Interviewer: Which surface does this minibinder cover on its target, an orotate phosphoribosyltransferase from the TACK group?

The target sequence is MNVADILKRIGAVQIGEFILSSGRMSRVYVDLRKLPSYPQAFKEVTQAMARVASRLNFDFICGIAVGGLPLATAVAYEMEKRLIYVRKEKKEHGTGKIIEGDFEPGAKVLVLDDVATTGASILHAVKVLRSAGLVVEESLVVVDRLEGAREALYEAGVRLYALVTLKDLLGGGESGV

The 63-residue starting binder is NHTEEEDEELAEREYDEALALLLEYYDENGGTTRQAVRYFMSLVDESDDAEWVLEEARKFVAQ

Here is the predicted structure of the unmutated complex.
Amino acid sequence: MNVADILKRIGAVQIGEFILSSGRMSRVYVDLRKLPSYPQAFKEVTQAMARVASRLNFDFICGIAVGGLPLATAVAYEMEKRLIYVRKEKKEHGTGKIIEGDFEPGAKVLVLDDVATTGASILHAVKVLRSAGLVVEESLVVVDRLEGAREALYEAGVRLYALVTLKDLLGGGESGV
Amino acid sequence: NHTEEEDEELAEREYDEALALLLEYYDENGGTTRQAVRYFMSLVDESDDAEWVLEEARKFVAQ
Repeated sequence: MNVADILKRIGAVQIGEFILSSGRMSRVYVDLRKLPSYPQAFKEVTQAMARVASRLNFDFICGIAVGGLPLATAVAYEMEKRLIYVRKEKKEHGTGKIIEGDFEPGAKVLVLDDVATTGASILHAVKVLRSAGLVVEESLVVVDRLEGAREALYEAGVRLYALVTLKDLLGGGESGV
Repeated sequence: NHTEEEDEELAEREYDEALALLLEYYDENGGTTRQAVRYFMSLVDESDDAEWVLEEARKFVAQ
């Protein structure tokens, strides 16, 4: 069973259909927060992520808390890779991000997350990691919603990989019908 | 009642909305994705506060 079918089966991806005067419309809901509650699905997605990551060149995996951290932890564990993560921290001026874990300046980091929309949270994590002296050139997500993340990350020097895209999720669906 | 998890998810949505506004603004005004990303990164370089970043993006696109 492919990743798209797995995500649909557990309800992490849902396709809603509307009938409008212009025709039938589809809306895709993506929420991977429930993925760890389904051990077999979580294992399969973790293994699929690890297979893609195994073809990339990096020293550390970095998760983005909170939504992306369970998956990043599982992938790092599966691959026996070191794990760090970016999380929120209160600062004198609002809130900020910090890096949890040990690392060396100059190390290459794969940024792992569950869903990419515009790529904004990944871009922020990239800024935080680079400010700490880390090299970030690649990111991997389970779902790319095709809302501009690949192009935005490319402009920041980061190549985005995804297990599935929104188009894949609609693969036998009613896109444009 | 905000938990730490809820605050992180809010920040993710705020960053996402900020970049989406900038992308839309530059697309509608003859600009590029590169310009939108550069401006977004300038905001996050100035502050790690997602609410502030979103507020600045809103002010920018409204002028």

Designer: Two binder helices lie across several target loops and two neighboring helical stretches. All structures and binding effects here are computed, with nothing measured. Each design makes substitutions in the reference, the best binder so far, and only a predicted gain replaces that reference.

Interviewer: What happens with Glu8 to Trp and Thr33 to His?

Designer: The pair gives a predicted loss. In the reference, binder Glu8 hydrogen-bonds to the target's Lys88 backbone and forms a salt bridge with its Lys97, while binder Thr33 hydrogen-bonds to target Glu151. Bulky rings may disrupt these polar contacts, but the design cannot be placed reliably on the target.

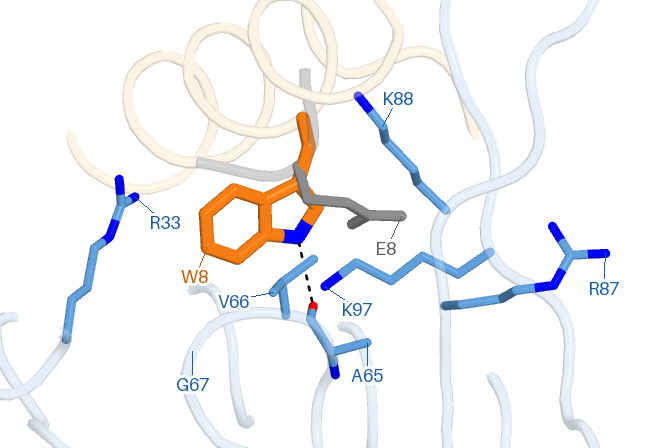
Glu8 to Trp is shown near target Lys88 and Lys97, with the old side chain gray, the new one orange and target residues blue. Dashes in these pictures mark polar contacts in a single prediction; the discussion ignores those that don't recur across predictions.

Interviewer: And Met41 to Val?

Designer: Predicted binding is about unchanged. Methionine rests against target Leu123 and Lys127, whereas valine meets target Ala152 and Glu155 as the binder shifts. New contacts along the first helix may offset those lost there.

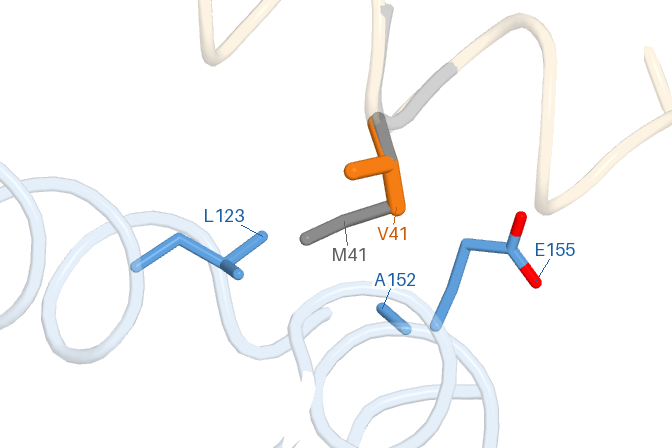
Met41 to Val appears beside target Leu123, Ala152 and Glu155, with the old binder laid onto the new pose.

Interviewer: What about Leu19 to Ile with Ala20 to Gln?

Designer: They are predicted to destabilize the complex. Binder Leu19 sits against target Thr118 and Ala120, while binder Ala20 only grazes that threonine. No dependable arrangement emerges, and either substitution could be responsible.

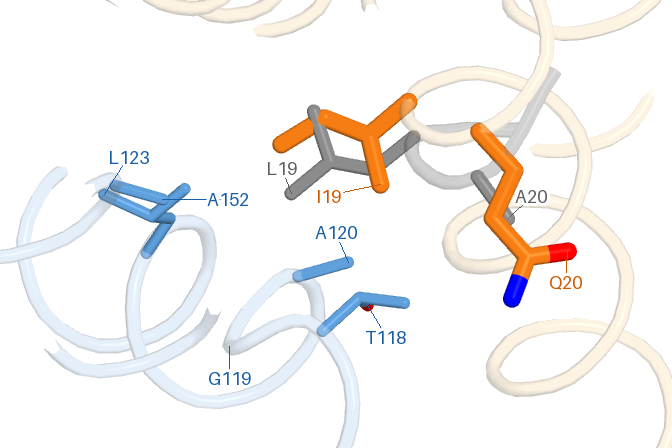
Leu19 to Ile and Ala20 to Gln are shown near target Thr118 and Ala120.

Interviewer: And Leu19 to Val alone?

Designer: That brings a large predicted loss, with the binder's placement uncertain. Valine is shorter than leucine and, like isoleucine, branches next to the backbone. That shape may suit the helix less and fit poorly against target Thr118 and Ala120.

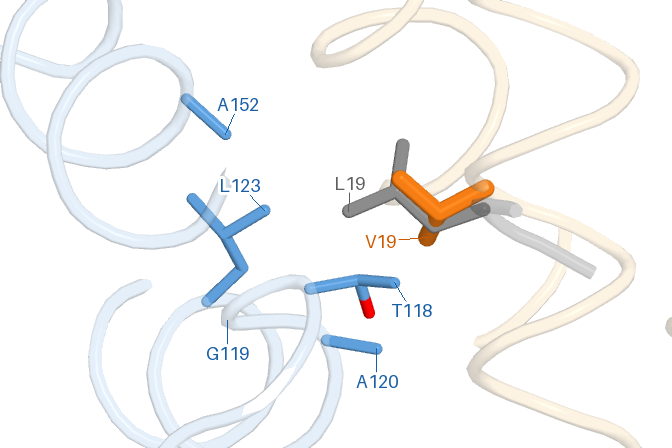
Leu19 to Val is drawn with target Thr118, Ala120 and Leu123.

Interviewer: How do Thr3 to Asn and Thr33 to Ile fare?

Designer: They leave predicted stability much the same. Binder position 3 makes no lasting contact either way. Isoleucine still touches target Glu151 without threonine's hydrogen bond, suggesting that bond is dispensable.

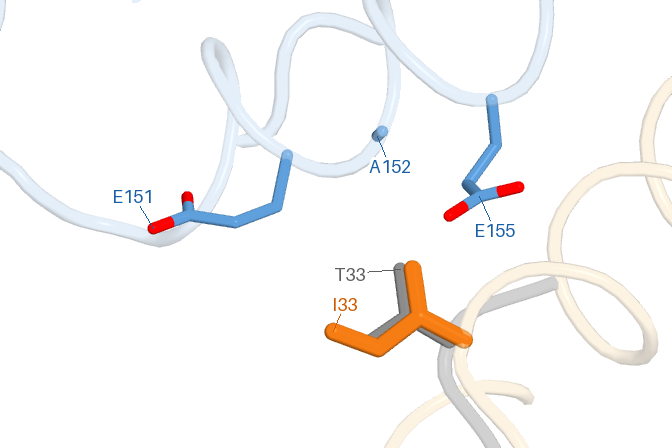
Thr33 to Ile appears near target Glu151 and Glu155.

Interviewer: What of Asp16 to Leu with Phe40 to Ile?

Designer: These are predicted to destabilize the complex greatly, leaving no trustworthy bound structure. Leucine cannot reproduce aspartate's hydrogen bonds to target Thr117 and Thr118, and isoleucine lacks the ring covering target Ala120 and Leu123. Both may matter.

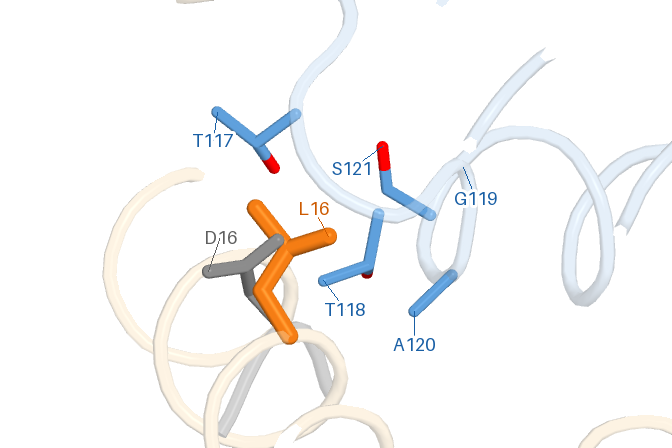
Asp16 to Leu is shown near target Thr117 and Thr118, with the variant laid onto the reference pose.

Interviewer: And Val37 to Leu?

Designer: The predicted loss is large. Valine nestles among target Leu123, Ala152 and Glu155. Leucine may be too long for that space, though there is no reliable placement to confirm crowding.

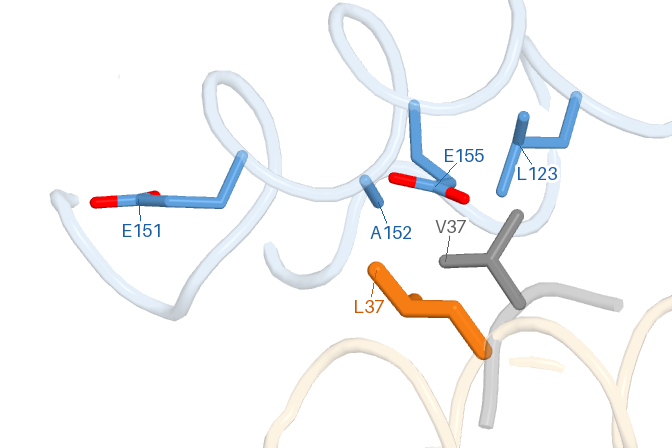
Val37 to Leu is drawn among target Leu123, Ala152 and Glu155.

Interviewer: What comes of Glu12 to Asp with Asp49 to Met?

Designer: A large predicted loss follows, without a credible bound arrangement. Binder Glu12 only brushes target Ala65 and Ser121, and binder Asp49 lies against target Gly94. These modest contacts do not explain the size of the effect.

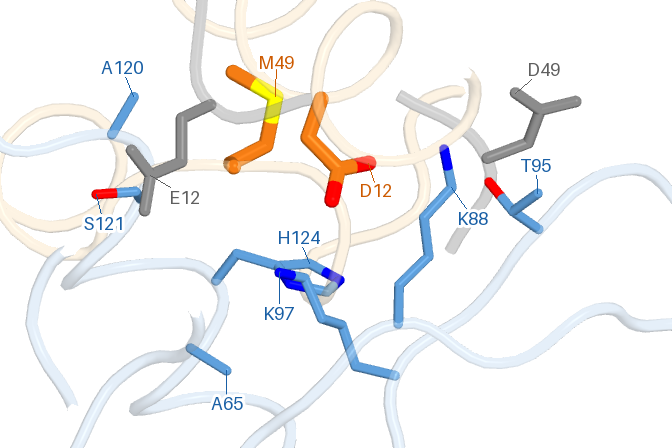
Glu12 to Asp and Asp49 to Met appear near target Ser121 and Thr95, with the variant laid onto the reference pose.

Interviewer: And Glu12 to Asp with Tyr15 to Leu?

Designer: This is a predicted gain, and both enter the reference. Aspartate skims target Ser121, leucine keeps tyrosine's contact with target His124, and binder Ala11 now meets target Lys88. Smaller side chains may let the helix settle closer, though neither earns the credit alone. Aspartate's acceptance here casts suspicion on the methionine in the previous design.

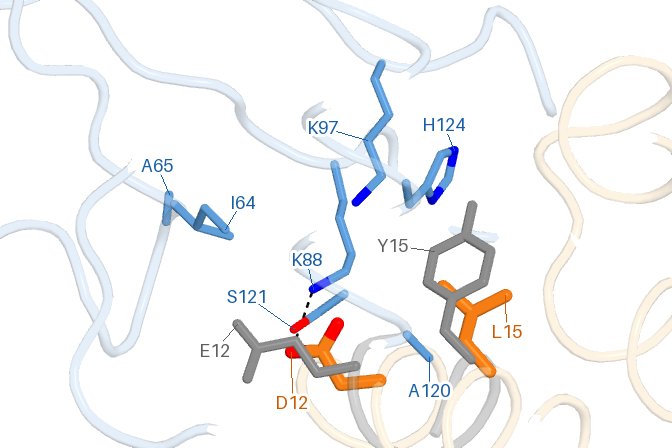
Glu12 to Asp and Tyr15 to Leu are shown with target Lys88, Ser121 and His124.

Interviewer: What does Leu23 to Met do?

Designer: It is predicted to stabilize the complex and is carried forward. Leucine has no consistent partner, whereas methionine reaches target Thr118, plausibly because its chain is longer and more flexible.

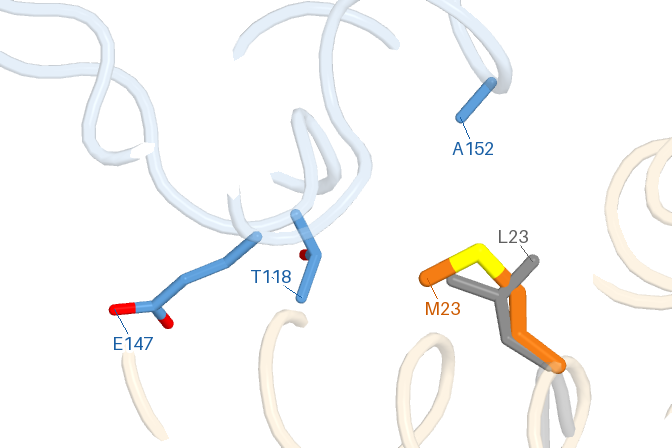
Leu23 to Met appears near target Thr118 and Glu147.

Interviewer: How about Leu15 to Ile with Asp16 to Tyr?

Designer: Together they cause a large predicted loss and an uncertain placement. Binder Leu15 rests on target His124, and binder Asp16 hydrogen-bonds to target Thr117 and Thr118, including the latter's backbone. Tyrosine probably cannot fit that compact polar site, though isoleucine may contribute too.

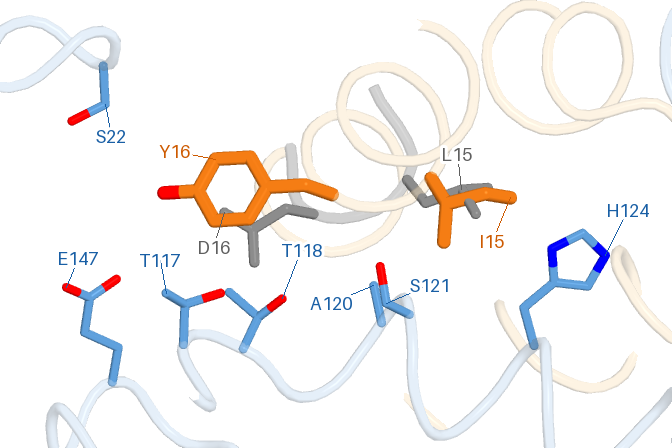
Leu15 to Ile and Asp16 to Tyr are drawn with target Thr117, Thr118 and His124.

Interviewer: And Ala20 to Leu?

Designer: It is predicted to destabilize the complex. Leucine, like alanine, hardly reaches target Thr118, while binder Glu8 and Asp16 lose their hydrogen bonds to the target backbone. The added bulk may nudge the helix out of alignment.

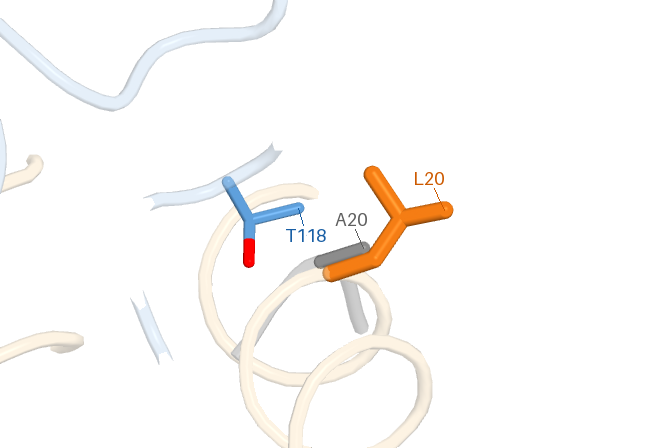
Ala20 to Leu is shown beside target Thr118.

Interviewer: What about Met41 to Arg with Asp45 to Pro?

Designer: They give a large predicted loss, with no convincing placement. Methionine lies against target Leu123 and Lys127, and aspartate grazes that lysine. Arginine would bring like charges together, and proline tends to break helices, so either could be at fault.

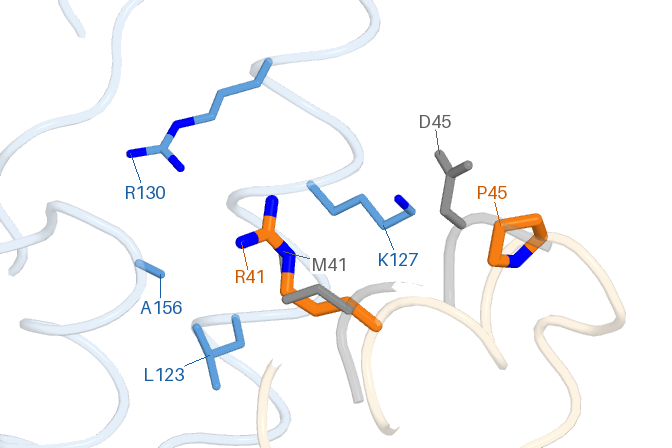
Met41 to Arg and Asp45 to Pro appear near target Leu123 and Lys127.

Interviewer: And Glu14 to Gln with Asp49 to Ser?

Designer: The result is a predicted gain, so both are kept. Binder position 14 has no regular contact before or after, and serine gives up aspartate's faint touch on target Gly94 and Thr95. Both remove negative charge, but the contacts leave the gain unexplained.

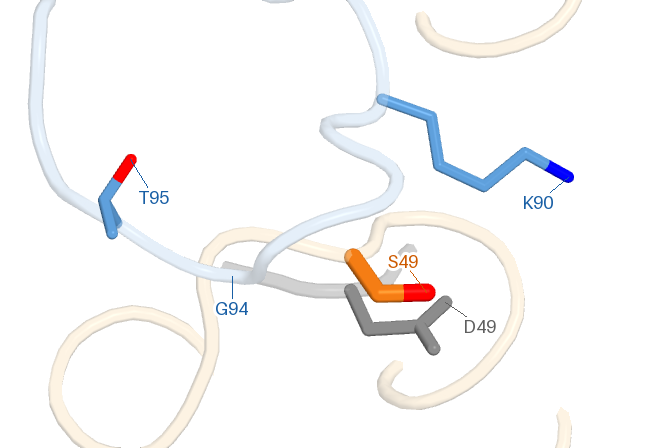
Asp49 to Ser is drawn near target Lys90, Gly94 and Thr95.

Interviewer: How does Val44 to Leu fare?

Designer: It is predicted to stabilize the complex and joins the reference. Leucine keeps valine's contacts with target His124 and Lys127 and adds a backbone hydrogen bond with that lysine, although binder Asp45 loses its contact there. The longer side chain may seat this end of the helix better.

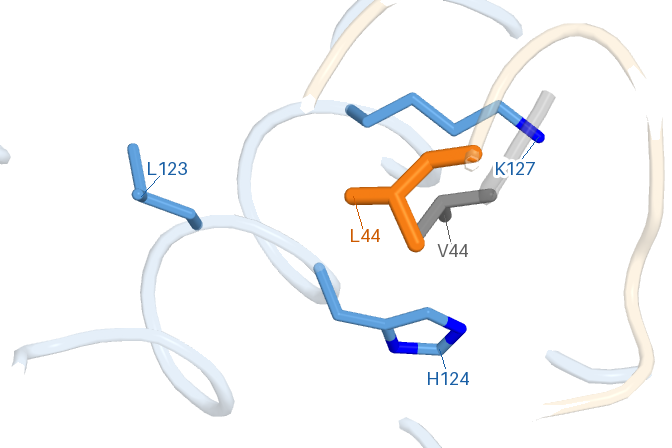
Val44 to Leu is shown with target His124 and Lys127.

Interviewer: What of Glu8 to Asn with Leu44 to Val?

Designer: That makes for a predicted loss. Asparagine retains target Val66 but loses glutamate's contacts with target Arg87, Lys88 and Glu89, including two hydrogen bonds to the backbone, probably for lack of reach. Valine undoes the previous substitution and its hydrogen bond, so it likely shares the blame.

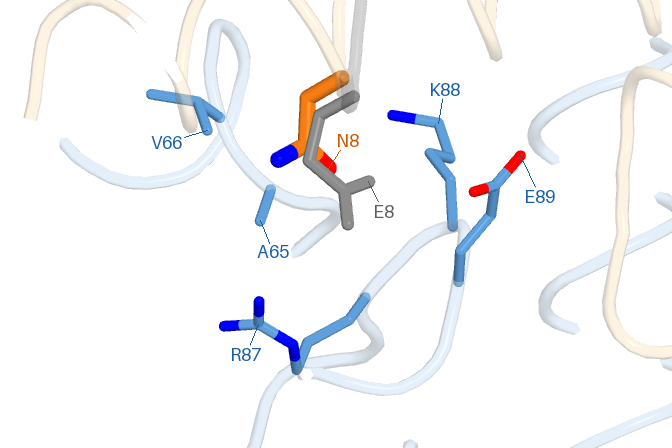
Glu8 to Asn appears beside target Val66, Arg87, Lys88 and Glu89.

Interviewer: And Glu4 to Asp with Met23 to Gln?

Designer: They are predicted to destabilize the complex greatly. The shorter aspartate loses the salt bridge to target Lys91, and polar glutamine gives up methionine's packing against target Thr118. Binder Glu8 also sheds contacts, suggesting a disturbance along the helix.

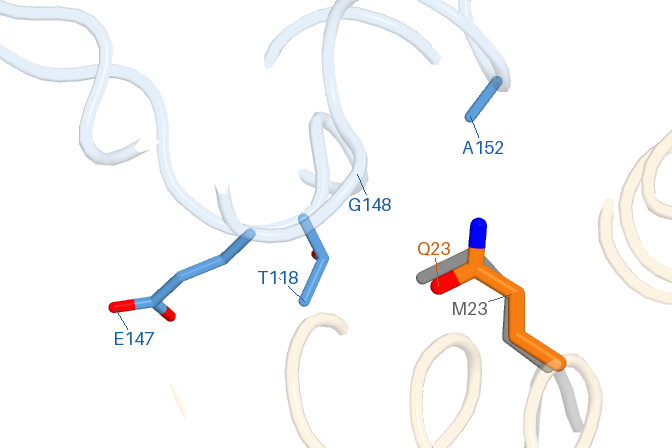
Met23 to Gln is drawn with target Thr118, Glu147, Gly148 and Ala152.

Interviewer: What does Thr32 to Ser do?

Designer: It is essentially neutral for predicted binding. Neither side chain engages the target steadily from this binder loop.

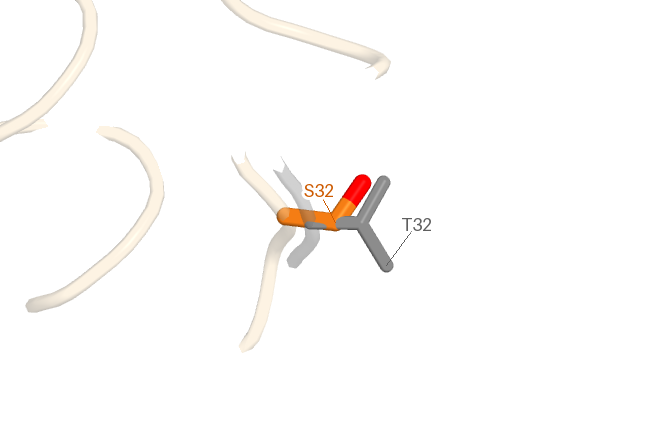
Thr32 to Ser is shown with no target residue close enough to draw.

Interviewer: And Val37 to Met with Asp48 to Met?

Designer: The pair brings a large predicted loss. Binder Met37 trades target Ala152 for Leu123 and Ala156, while binder Met48 loses aspartate's salt bridge to target Lys90 and contact with target Ile98. Extra bulk at position 37 may hurt, as leucine suggests, but so may the missing charge.

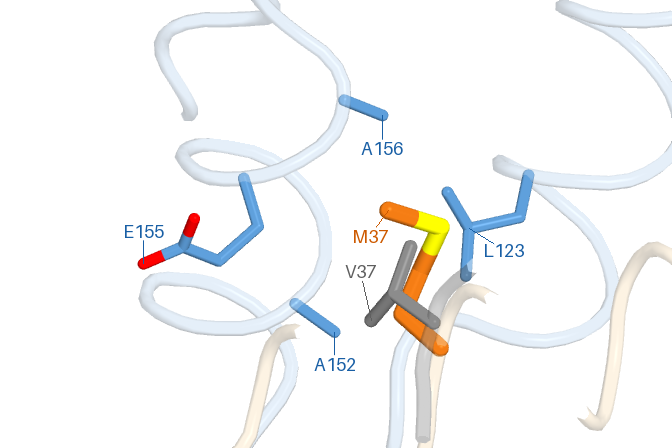
Val37 to Met appears among target Leu123, Ala152, Glu155 and Ala156.

Interviewer: Which design is best overall?

Designer: The one combining Glu12 to Asp, Glu14 to Gln, Tyr15 to Leu, Leu23 to Met, Val44 to Leu and Asp49 to Ser. It shows a large predicted gain over the start, with a confidently modelled interface.

Its sequence is NHTEEEDEELADRQLDEALALLMEYYDENGGTTRQAVRYFMSLLDESDSAEWVLEEARKFVAQ

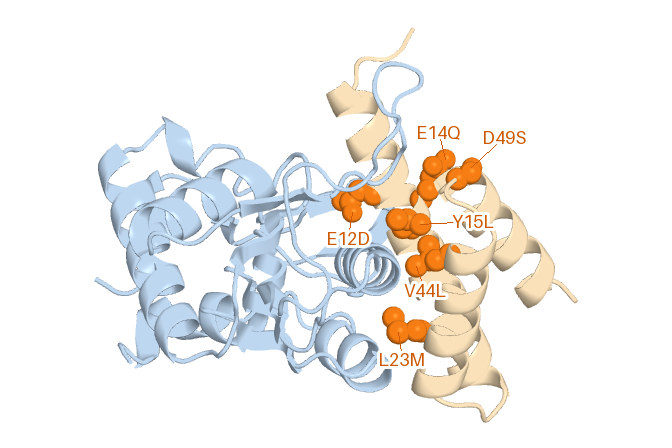
The whole final complex shows the target in pale blue and the binder in pale orange, with side chains that differ from the start as orange spheres.

Interviewer: So what does this target want from a binder?

Designer: The predictions favor acidic side chains facing the target's loops. Binder Glu4, Glu9 and Asp48 pair with target Lys91, Arg33 and Lys90, respectively. Binder Glu8 reaches the target backbone at Lys88 and Glu89, and compact binder Asp16 bonds to target Thr117 and Thr118. Nearby, binder Asp12 bonds to target Ser121. Support for these comes from contacts and paired substitutions, so their individual worth is uncertain.

They also favor nonpolar side chains of well-matched shape: Leu19 and Met23 against target Thr118, Leu15 and Leu44 against target His124, Phe40 over target Ala120 and Leu123, and a small Val37 beside target Ala152. Binder positions 3, 32 and 33 look more tolerant, and position 41 accepts valine with a shift in placement.

In the binder, the predictions argue against branching next to the backbone at position 19 and extra bulk at 20 or 37. More tentatively, they discourage replacing the acids at 8, 16 and 48, or introducing glutamine at 23, arginine at 41 or proline at 45.